Side-chain chemistry at a nanobody interface with a viral phosphohydrolase

A surface that mixes hydrophobic and charged groups asks two things of a binder: it must cover the nonpolar side chains, and it must leave the polar ones either solvated or paired. The site considered here, formed by helices and loops of a viral metal-dependent phosphohydrolase, poses this problem to a nanobody (VHH). All structures and binding outcomes below are computational predictions, not experimental measurements.

Target sequence: MLDLEKRAEAYATEKHKGQKYGEHDYIYHLRQVVENVIKRNQGHPLLSTLIAIAWLHDVLEDTDTTYKELEREFGTAVAFCVARLSKHPDLSYQEYMELIVAAALAREVKICDTMANMVESIKSGNAKGLVKYPRQLTILVTGVYYE

Starting nanobody: QVQLVESGGGLVQAGDSLRLSCAASGRTSSLFEMAWFRQAPGKEREFVAAILWFFGDTYYADSVRGRFTISKDNAKNTVNLRMNSLKSEDTAIYYCAASADPPEGWDRDPEEWEYWGQGTQVTVSS

The two are predicted to dock like this:
């Protein structure tokens, strides 16, 4: 547990090296998600685990990281939540969202990720994001998928 | 709500190859991992191989590593076990299993698996 958050940050920083988020390095986005996790989960007994998941939440989707590698480095709980947060071509958006809603830690990180993306959509005037993220947040908060 | 149906068992000679298939149906998007287990007469059911449903990582028991290959056909929701260089000790009923959650550790305890097929007999004669 000591250094879990720091190990996750260092791992994600290296894996996302060179990746961009709008005008920013990708780590900027990850930092925003982690800040949301901290703000929303003061006193949570698994706060360090949530922070680690937030740092790592895109490494399976965006990098050459494998599930086996993540499980070895961070344990099954972190690796499973990151897997739940990772899109796959054979999952519909509805299926993806329903799997996330069913996993409490992944669900909380996804809420925080959605909040960060919504803020950036406002800043950049991204019309697609301004439609998508409020709807996504509603699904995550209520646990009920709707079209 | 996931149903598993195995096929491909039979009688073969030592040294032969055989391919087992497991077709998954129902709410397969809920699956995390699929595996093959086997049970020889008078023995406990033992882990053979596993594959992560979406991520493709594979795991093998030491007794089959290098001889057996697990793979997934995404188009057909089918997991295959290609068994090469079969030995008499590979004789067993082979079971397909699936779970929505990762089993604890890599030891692949049968009790951690939610869904099971009916089994298919593989017999390897000398």
């Amino acid at each position: 547990m000591l250094d879990l958050e720091k190990r996750a940050e260092a791992y994600a920083t290296e894996k996302h090296k060179g990746q961009k988020y709008g005008e920013h390095d990708y780590i900027y986005h990850l930092r925003q998600v982690v800040e949301n996790v901290i703000k929303r989960n003061q006193g949570h007994p698994l706060l360090s685990t949530l922070i680690a998941i937030a740092w790592l939440h895109d490494v399976l989707e965006d990098t050459d990281t494998t599930y086996k590698e993540l499980e070895r480095e961070f344990g099954t709980a972190v690796a499973f939540c990151v897997a739940r947060l990772s899109k796959h071509p054979d999952l519909s958006y509805q299926e993806y969202m329903e799997l996330i809603v069913a996993a409490a830690l992944a669900r909380e990180v996804k809420i925080c990720d959605t909040m960060a993306n919504m803020v950036e959509s406002i800043k950049s005037g991204n019309a697609k994001g301004l439609v998508k993220y409020p709807r996504q947040l509603t699904i995550l908060v209520t646990g009920v998928y709707y079209e | 709500q996931v149903q598993l149906v195995e096929s491909g068992g039979g009688l073969v000679q030592a040294g032969d190859s055989l391919r087992l298939s497991c077709a998954a149906s129902g709410r397969t998007s809920s699956l995390f991992e699929m595996a093959w287990f086997r049970q020889a007469p008078g023995k406990e059911r033992e882990f053979v191989a596993a594959i992560l449903w979406f991520f493709g990582d594979t795991y093998y028991a030491d007794s089959v590593r290098g001889r057996f290959t697990i793979s997934k056909d995404n188009a057909k929701n089918t997991v295959n076990l290609r068994m090469n260089s079969l030995k008499s000790e590979d004789t067993a009923i082979y079971y397909c299993a699936a779970s929505a959650d990762p089993p604890e550790g890599w030891d692949r305890d049968p009790e951690e698996w939610e869904y099971w097929g009916q089994g298919t007999q593989v017999t390897v004669s000398s």

Numbering is sequential along each chain and follows no antibody scheme. In the starting model, CDR1 places S29 against target E95, and F32 against target Y67 and F80. CDR2 meets target Y67 and K68 through L52, D57, T58 and Y59, while F54 and F55 lie on or beside the target loop containing H88. From CDR3, P102 rests on target T76 and F80. Each variant is built from and compared with the current lead, the best design up to that point.

1. F54→Y adds a hydroxyl to a CDR2 residue that lies against target H88, D90 and L91 and makes a backbone hydrogen bond to H88. Predicted binding is improved, and the variant becomes the current lead. Y54 keeps the hydrogen bond and the packing with H88 and L91. A hydroxyl may suit this partly polar loop, although no new contact accounts for the gain.

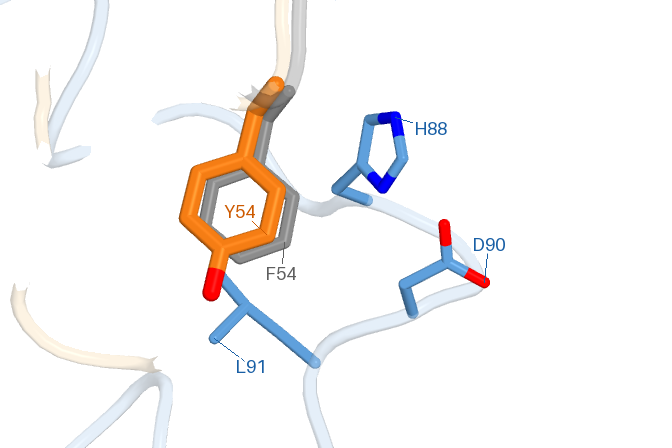
F54→Y beside target H88, D90 and L91, with the old side chain in gray, the new one in orange and target residues in blue. In every panel, a dashed line is a polar contact in that particular model; the description keeps to bonds found in a majority of the models.

2. F32→R replaces the CDR1 ring that contacts target Y67 and F80 with a flexible cation. The variant underperforms severely in silico and is discarded. It cannot be placed reliably on the target. Plausibly, a long, strongly solvated side chain is a poor substitute for a compact ring against these aromatics.

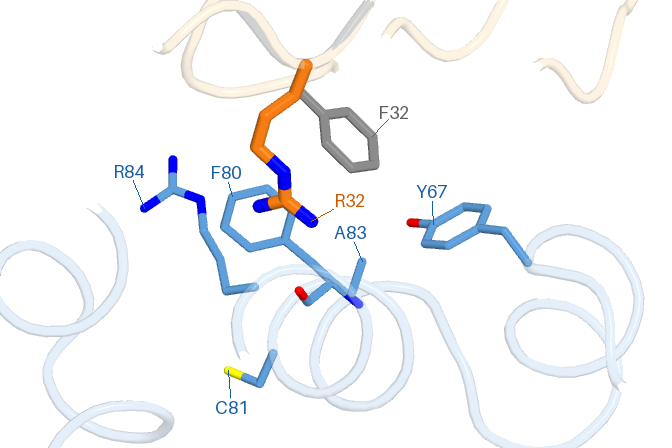
F32→R, superimposed on the earlier pose, near target Y67, F80, A83 and R84.

3. F32→H exchanges the same phenyl ring, next to target Y67 and F80, for a smaller, polar imidazole. Predicted binding is reduced, though less than with arginine, and F32 stays. The binding geometry is uncertain. Histidine may preserve the flat shape while giving up hydrophobic surface that this lead depends on.

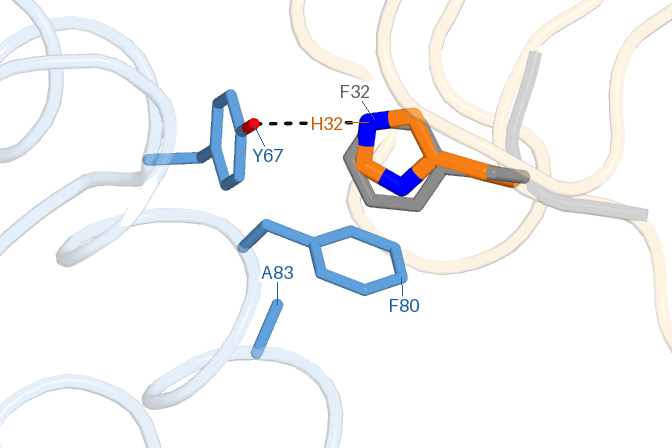
F32→H with target Y67, F80 and A83.

4. F55→Y hydroxylates the CDR2 ring that nestles against target L60, A83 and S86. The variant comes out behind in the prediction and is set aside. No dependable pose emerges, but a hydroxyl directed toward leucine and alanine could lose its water without finding a hydrogen-bond partner.

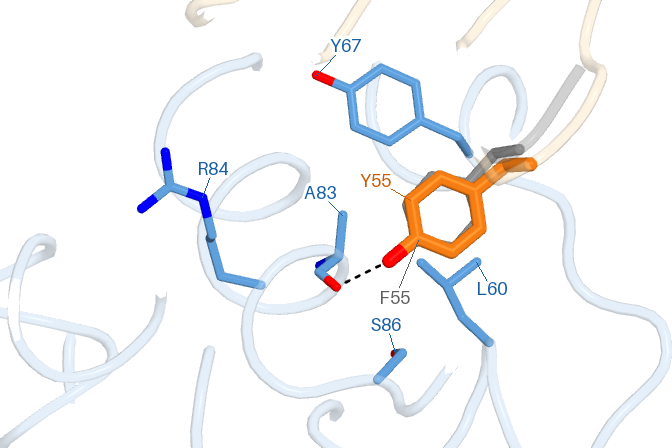
F55→Y among target L60, Y67, A83, R84 and S86.

5. F32→V puts a short, branched aliphatic group in place of the ring touching target Y67 and F80. The change is predicted to weaken binding greatly and is dropped. The model settles on no clear arrangement. Hydrophobicity alone appears insufficient here, perhaps because valine lacks the reach and flat face of a ring.

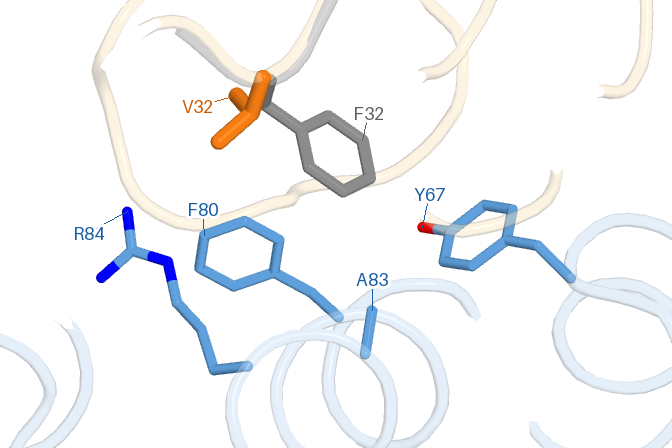
F32→V, overlaid on the earlier pose, with target Y67, F80, A83 and R84.

6. D101→N neutralizes a CDR3 carboxylate that only grazes target F80 and R84. This variant outperforms the current lead in silico, so N101 is carried forward with Y54. The asparagine remains just as peripheral, and the contacts do not explain the gain. An amide may simply be easier to desolvate at the edge of the interface.

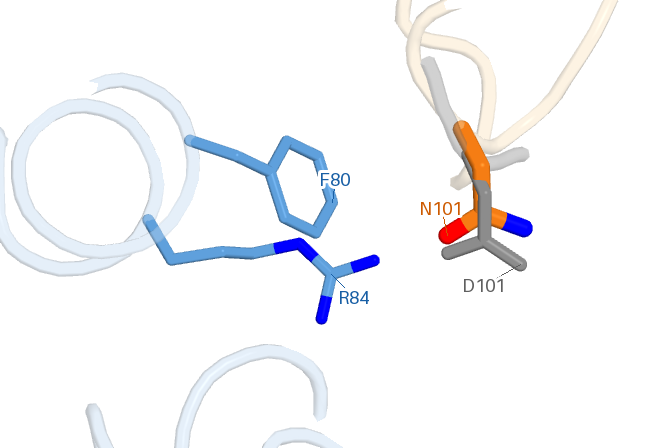
D101→N near target F80 and R84.

7. S29→D/F55→I alters both the CDR1 serine adjoining target E95 and the ring seated on target L60, A83 and S86. Predicted binding is sharply reduced, and neither change is kept. No trustworthy pose is obtained. Aspartate could repel E95, and isoleucine could fill the ring's space poorly, but their effects cannot be separated.

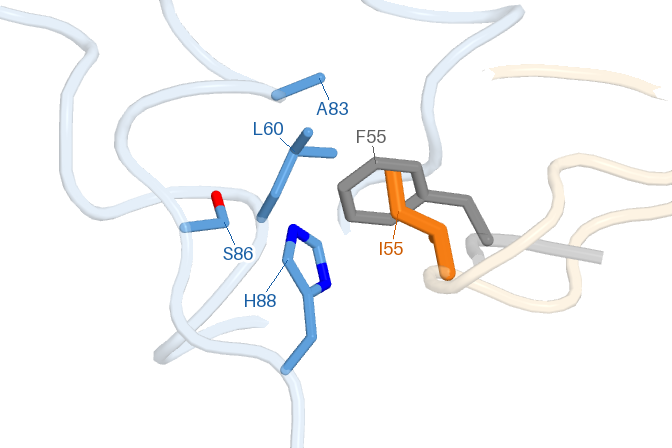
F55→I with target L60, A83, S86 and H88.

8. L52→R introduces a charge where a CDR2 leucine leans on target Y67. The variant falls far behind in the prediction, and L52 is retained. Its contacts cannot be assigned with confidence. Although target E71 is nearby, any attraction to it seems not to repay the loss of compact nonpolar packing.

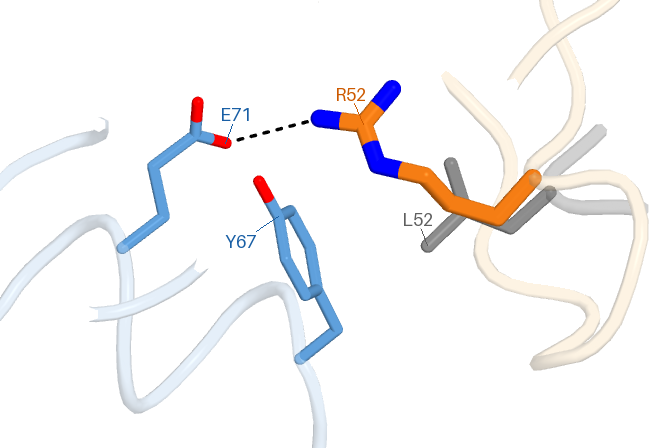
L52→R beside target Y67 and E71.

9. F32→H/A100→L replaces the ring on target Y67 and F80 and enlarges a CDR3 alanine that brushes target F80 and R84. The pair is predicted to impair binding severely and is not adopted. The complex is poorly defined. Since histidine alone costs less in variant 3, leucine may add crowding, although that comparison involves a different lead.

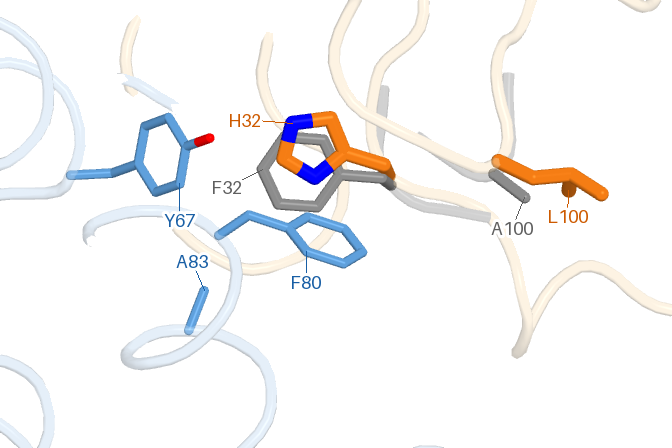
F32→H/A100→L with target Y67, F80 and A83.

10. S29→F/F55→W enlarges the serine next to target E95 and the ring contacting target L60, A83 and S86. The variant underperforms by a wide margin in silico, leaving the current lead in place. No reliable geometry results. The added bulk may disturb how the loops seat, but this variant alone cannot show which change is responsible.

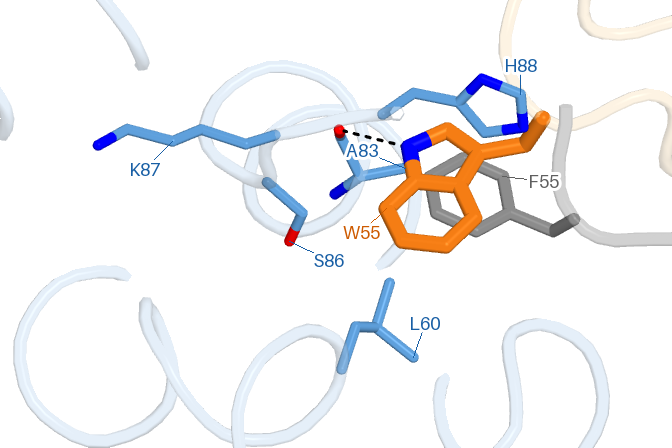
F55→W among target L60, A83, S86, K87 and H88.

11. Y54→E substitutes a carboxylate for the tyrosine that covers target H88 and L91 and forms a backbone hydrogen bond to H88. Predicted binding is greatly reduced, so Y54 remains. The placement of the nanobody is unresolved. Glutamate probably offers too little nonpolar surface to L91 and may also be repelled by target D90.

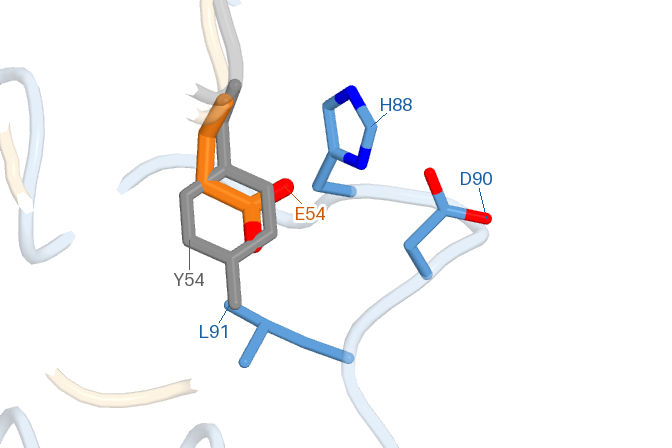
Y54→E, superimposed on the earlier pose, beside target H88, D90 and L91.

12. F32→Y adds a hydroxyl to the ring lying against target Y67 and F80. This is predicted to weaken binding markedly, and the current lead is retained. The model offers no convincing pose. Tyrosine preserves the ring but lengthens the side chain, which suggests little room for a polar group at its tip.

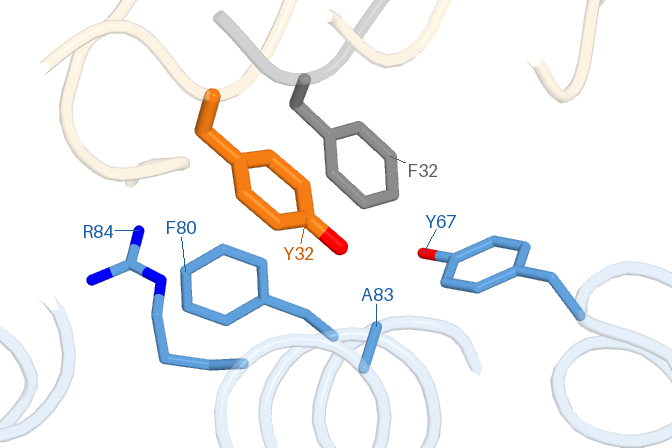
F32→Y with target Y67, F80, A83 and R84.

13. S29→F/D57→A changes the serine beside target E95 and truncates a CDR2 aspartate that touches target Y67 and K68 and hydrogen-bonds to the K68 backbone. The variant comes out far behind in the prediction and is discarded. Its pose is uncertain. Alanine cannot supply that side-chain hydrogen bond, a plausible cost, but F29 may contribute as well.

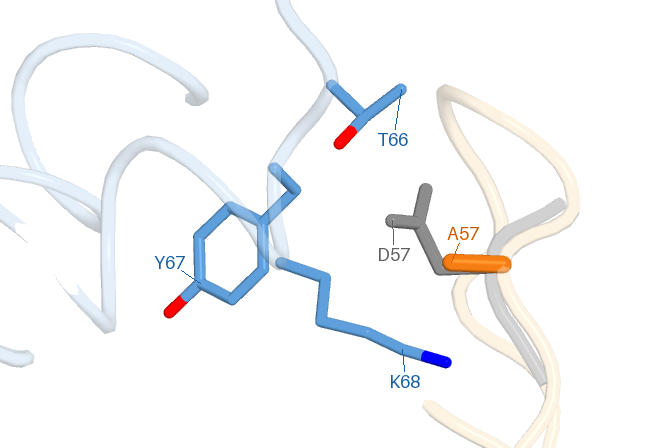
D57→A, overlaid on the earlier pose, near target T66, Y67 and K68.

14. F55→W, made on its own, expands the ring that sits on target L60, A83 and S86. The change is predicted to strengthen binding and joins the current lead. W55 preserves those contacts and also reaches target H88, so the broad indole probably fills the site more completely, without tyrosine's projecting hydroxyl. Variant 10 differs from this one only by S29→F, which implicates F29 in that earlier loss.

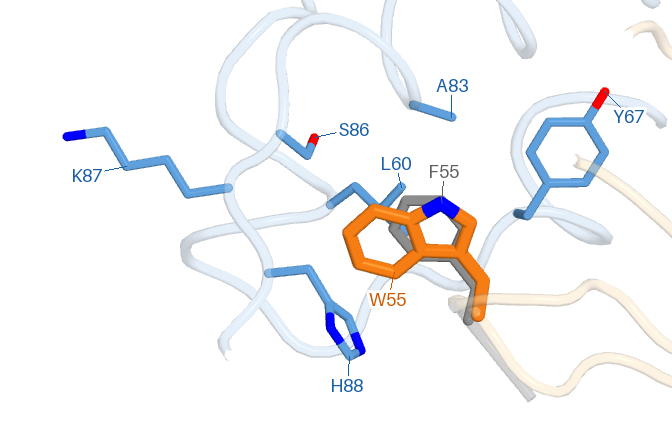
F55→W with target L60, Y67, A83, S86, K87 and H88.

15. P102→A/W106→T trims two CDR3 residues, a proline resting on target T76 and F80 and a tryptophan with no persistent target contact. Predicted binding is improved, and both changes are carried forward. A102 touches only F80, while binder E104 now meets target T76 and binder F32 reaches target A83. The loops may settle differently, but neither change can be credited alone.

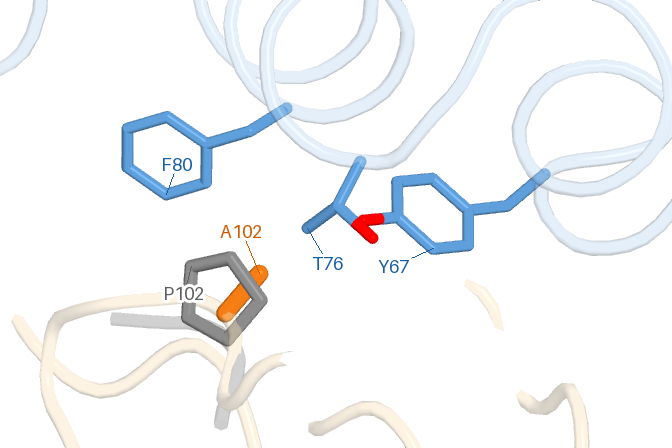
P102→A near target Y67, T76 and F80.

16. A102→I places a bulky, branched side chain where alanine contacts target F80. The variant underperforms heavily in silico, and A102 stays. I102 touches both T76 and F80 of the target, but binder E104 loses its contact with T76. Branching may prevent CDR3 from lying as it does with alanine or the compact proline, so a local gain in contact can be misleading.

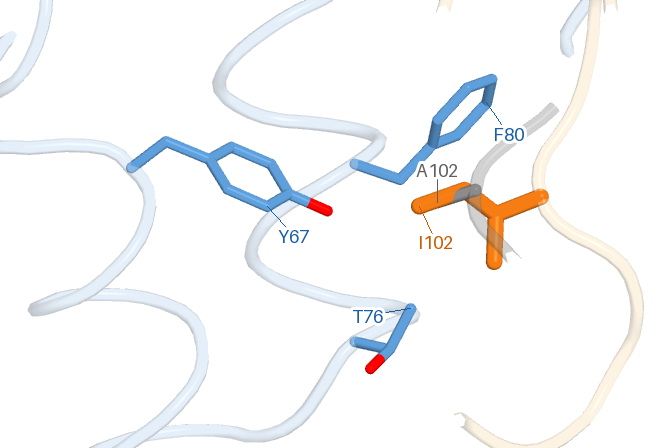
A102→I beside target Y67, T76 and F80.

17. S29→F/F32→H/Y54→L/D107→R alters all three CDRs. Beforehand, S29 adjoins target E95, F32 contacts target Y67, F80 and A83, and D107 has no stable partner on the target. Y54 lies on target H88, D90 and L91, with its backbone hydrogen bond to H88. The combination comes out ahead in the prediction and becomes the current lead. F29 spreads over target L91, E95 and L99, while H32 packs with Y67 and F80 and hydrogen-bonds to Y67. L54 retains the backbone bond and the contacts with H88 and L91. Salt bridges form from R107 to target E71 and from the unchanged binder R27 to target E98, although binder E104 leaves target T76. F29 and H32 both appear in earlier losing variants. The altered surroundings may now accommodate them, or the salt bridges may outweigh their cost, since no single change is isolated.

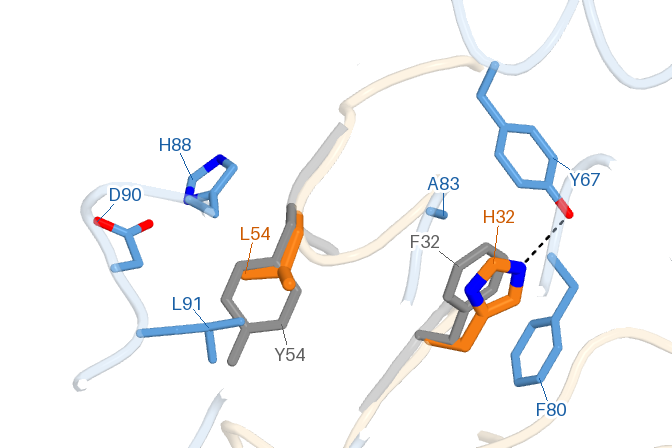
Y54→L and F32→H with target Y67, F80, A83, H88, D90 and L91.

Variant 17 is the best design overall, with a confidently modelled interface and predicted binding far better than at the start. Relative to the starting nanobody it carries S29→F/F32→H/F54→L/F55→W/D101→N/P102→A/W106→T/D107→R.

Final nanobody: QVQLVESGGGLVQAGDSLRLSCAASGRTFSLHEMAWFRQAPGKEREFVAAILWLWGDTYYADSVRGRFTISKDNAKNTVNLRMNSLKSEDTAIYYCAASANAPEGTRRDPEEWEYWGQGTQVTVSS

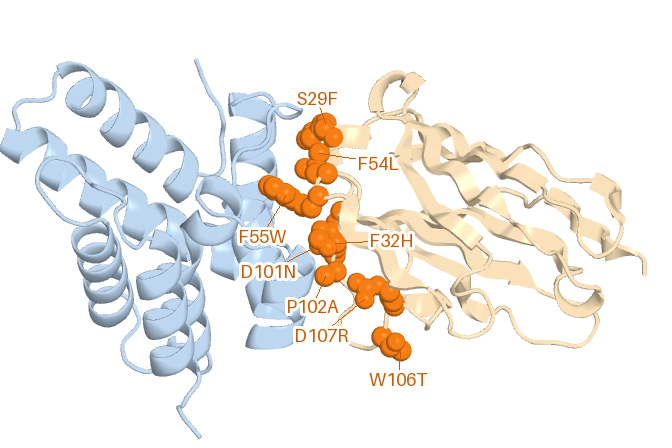
The whole final complex, with the target in pale blue, the binder in pale orange and side chains that differ from the start as orange spheres.

The predictions favor an interface built around a hydrophobic CDR2. Binder position 55 does best with tryptophan against target L60, A83, S86 and H88. Position 54 suits an uncharged side chain, such as tyrosine or leucine, that covers target H88 and L91 while the backbone hydrogen bond persists, and L52 supplies nonpolar packing against target Y67. Facing target Y67 and F80, position 32 favors a compact ring: phenylalanine in every single-change comparison, with histidine succeeding only in the final combination. Phenylalanine at position 29 likewise depends on its context.

Around this core, the favored design pairs its polar groups. Binder D57 and T58 hydrogen-bond to target K68, Y59 to target E71, and the A100 backbone to target R84, while R27 and R107 meet the target acids E98 and E71. Position 102 is best kept small against target F80. The predictions argue against arginine at binder positions 32 and 52, glutamate at 54, tyrosine at 32 and 55, valine at 32, and branched bulk at 102.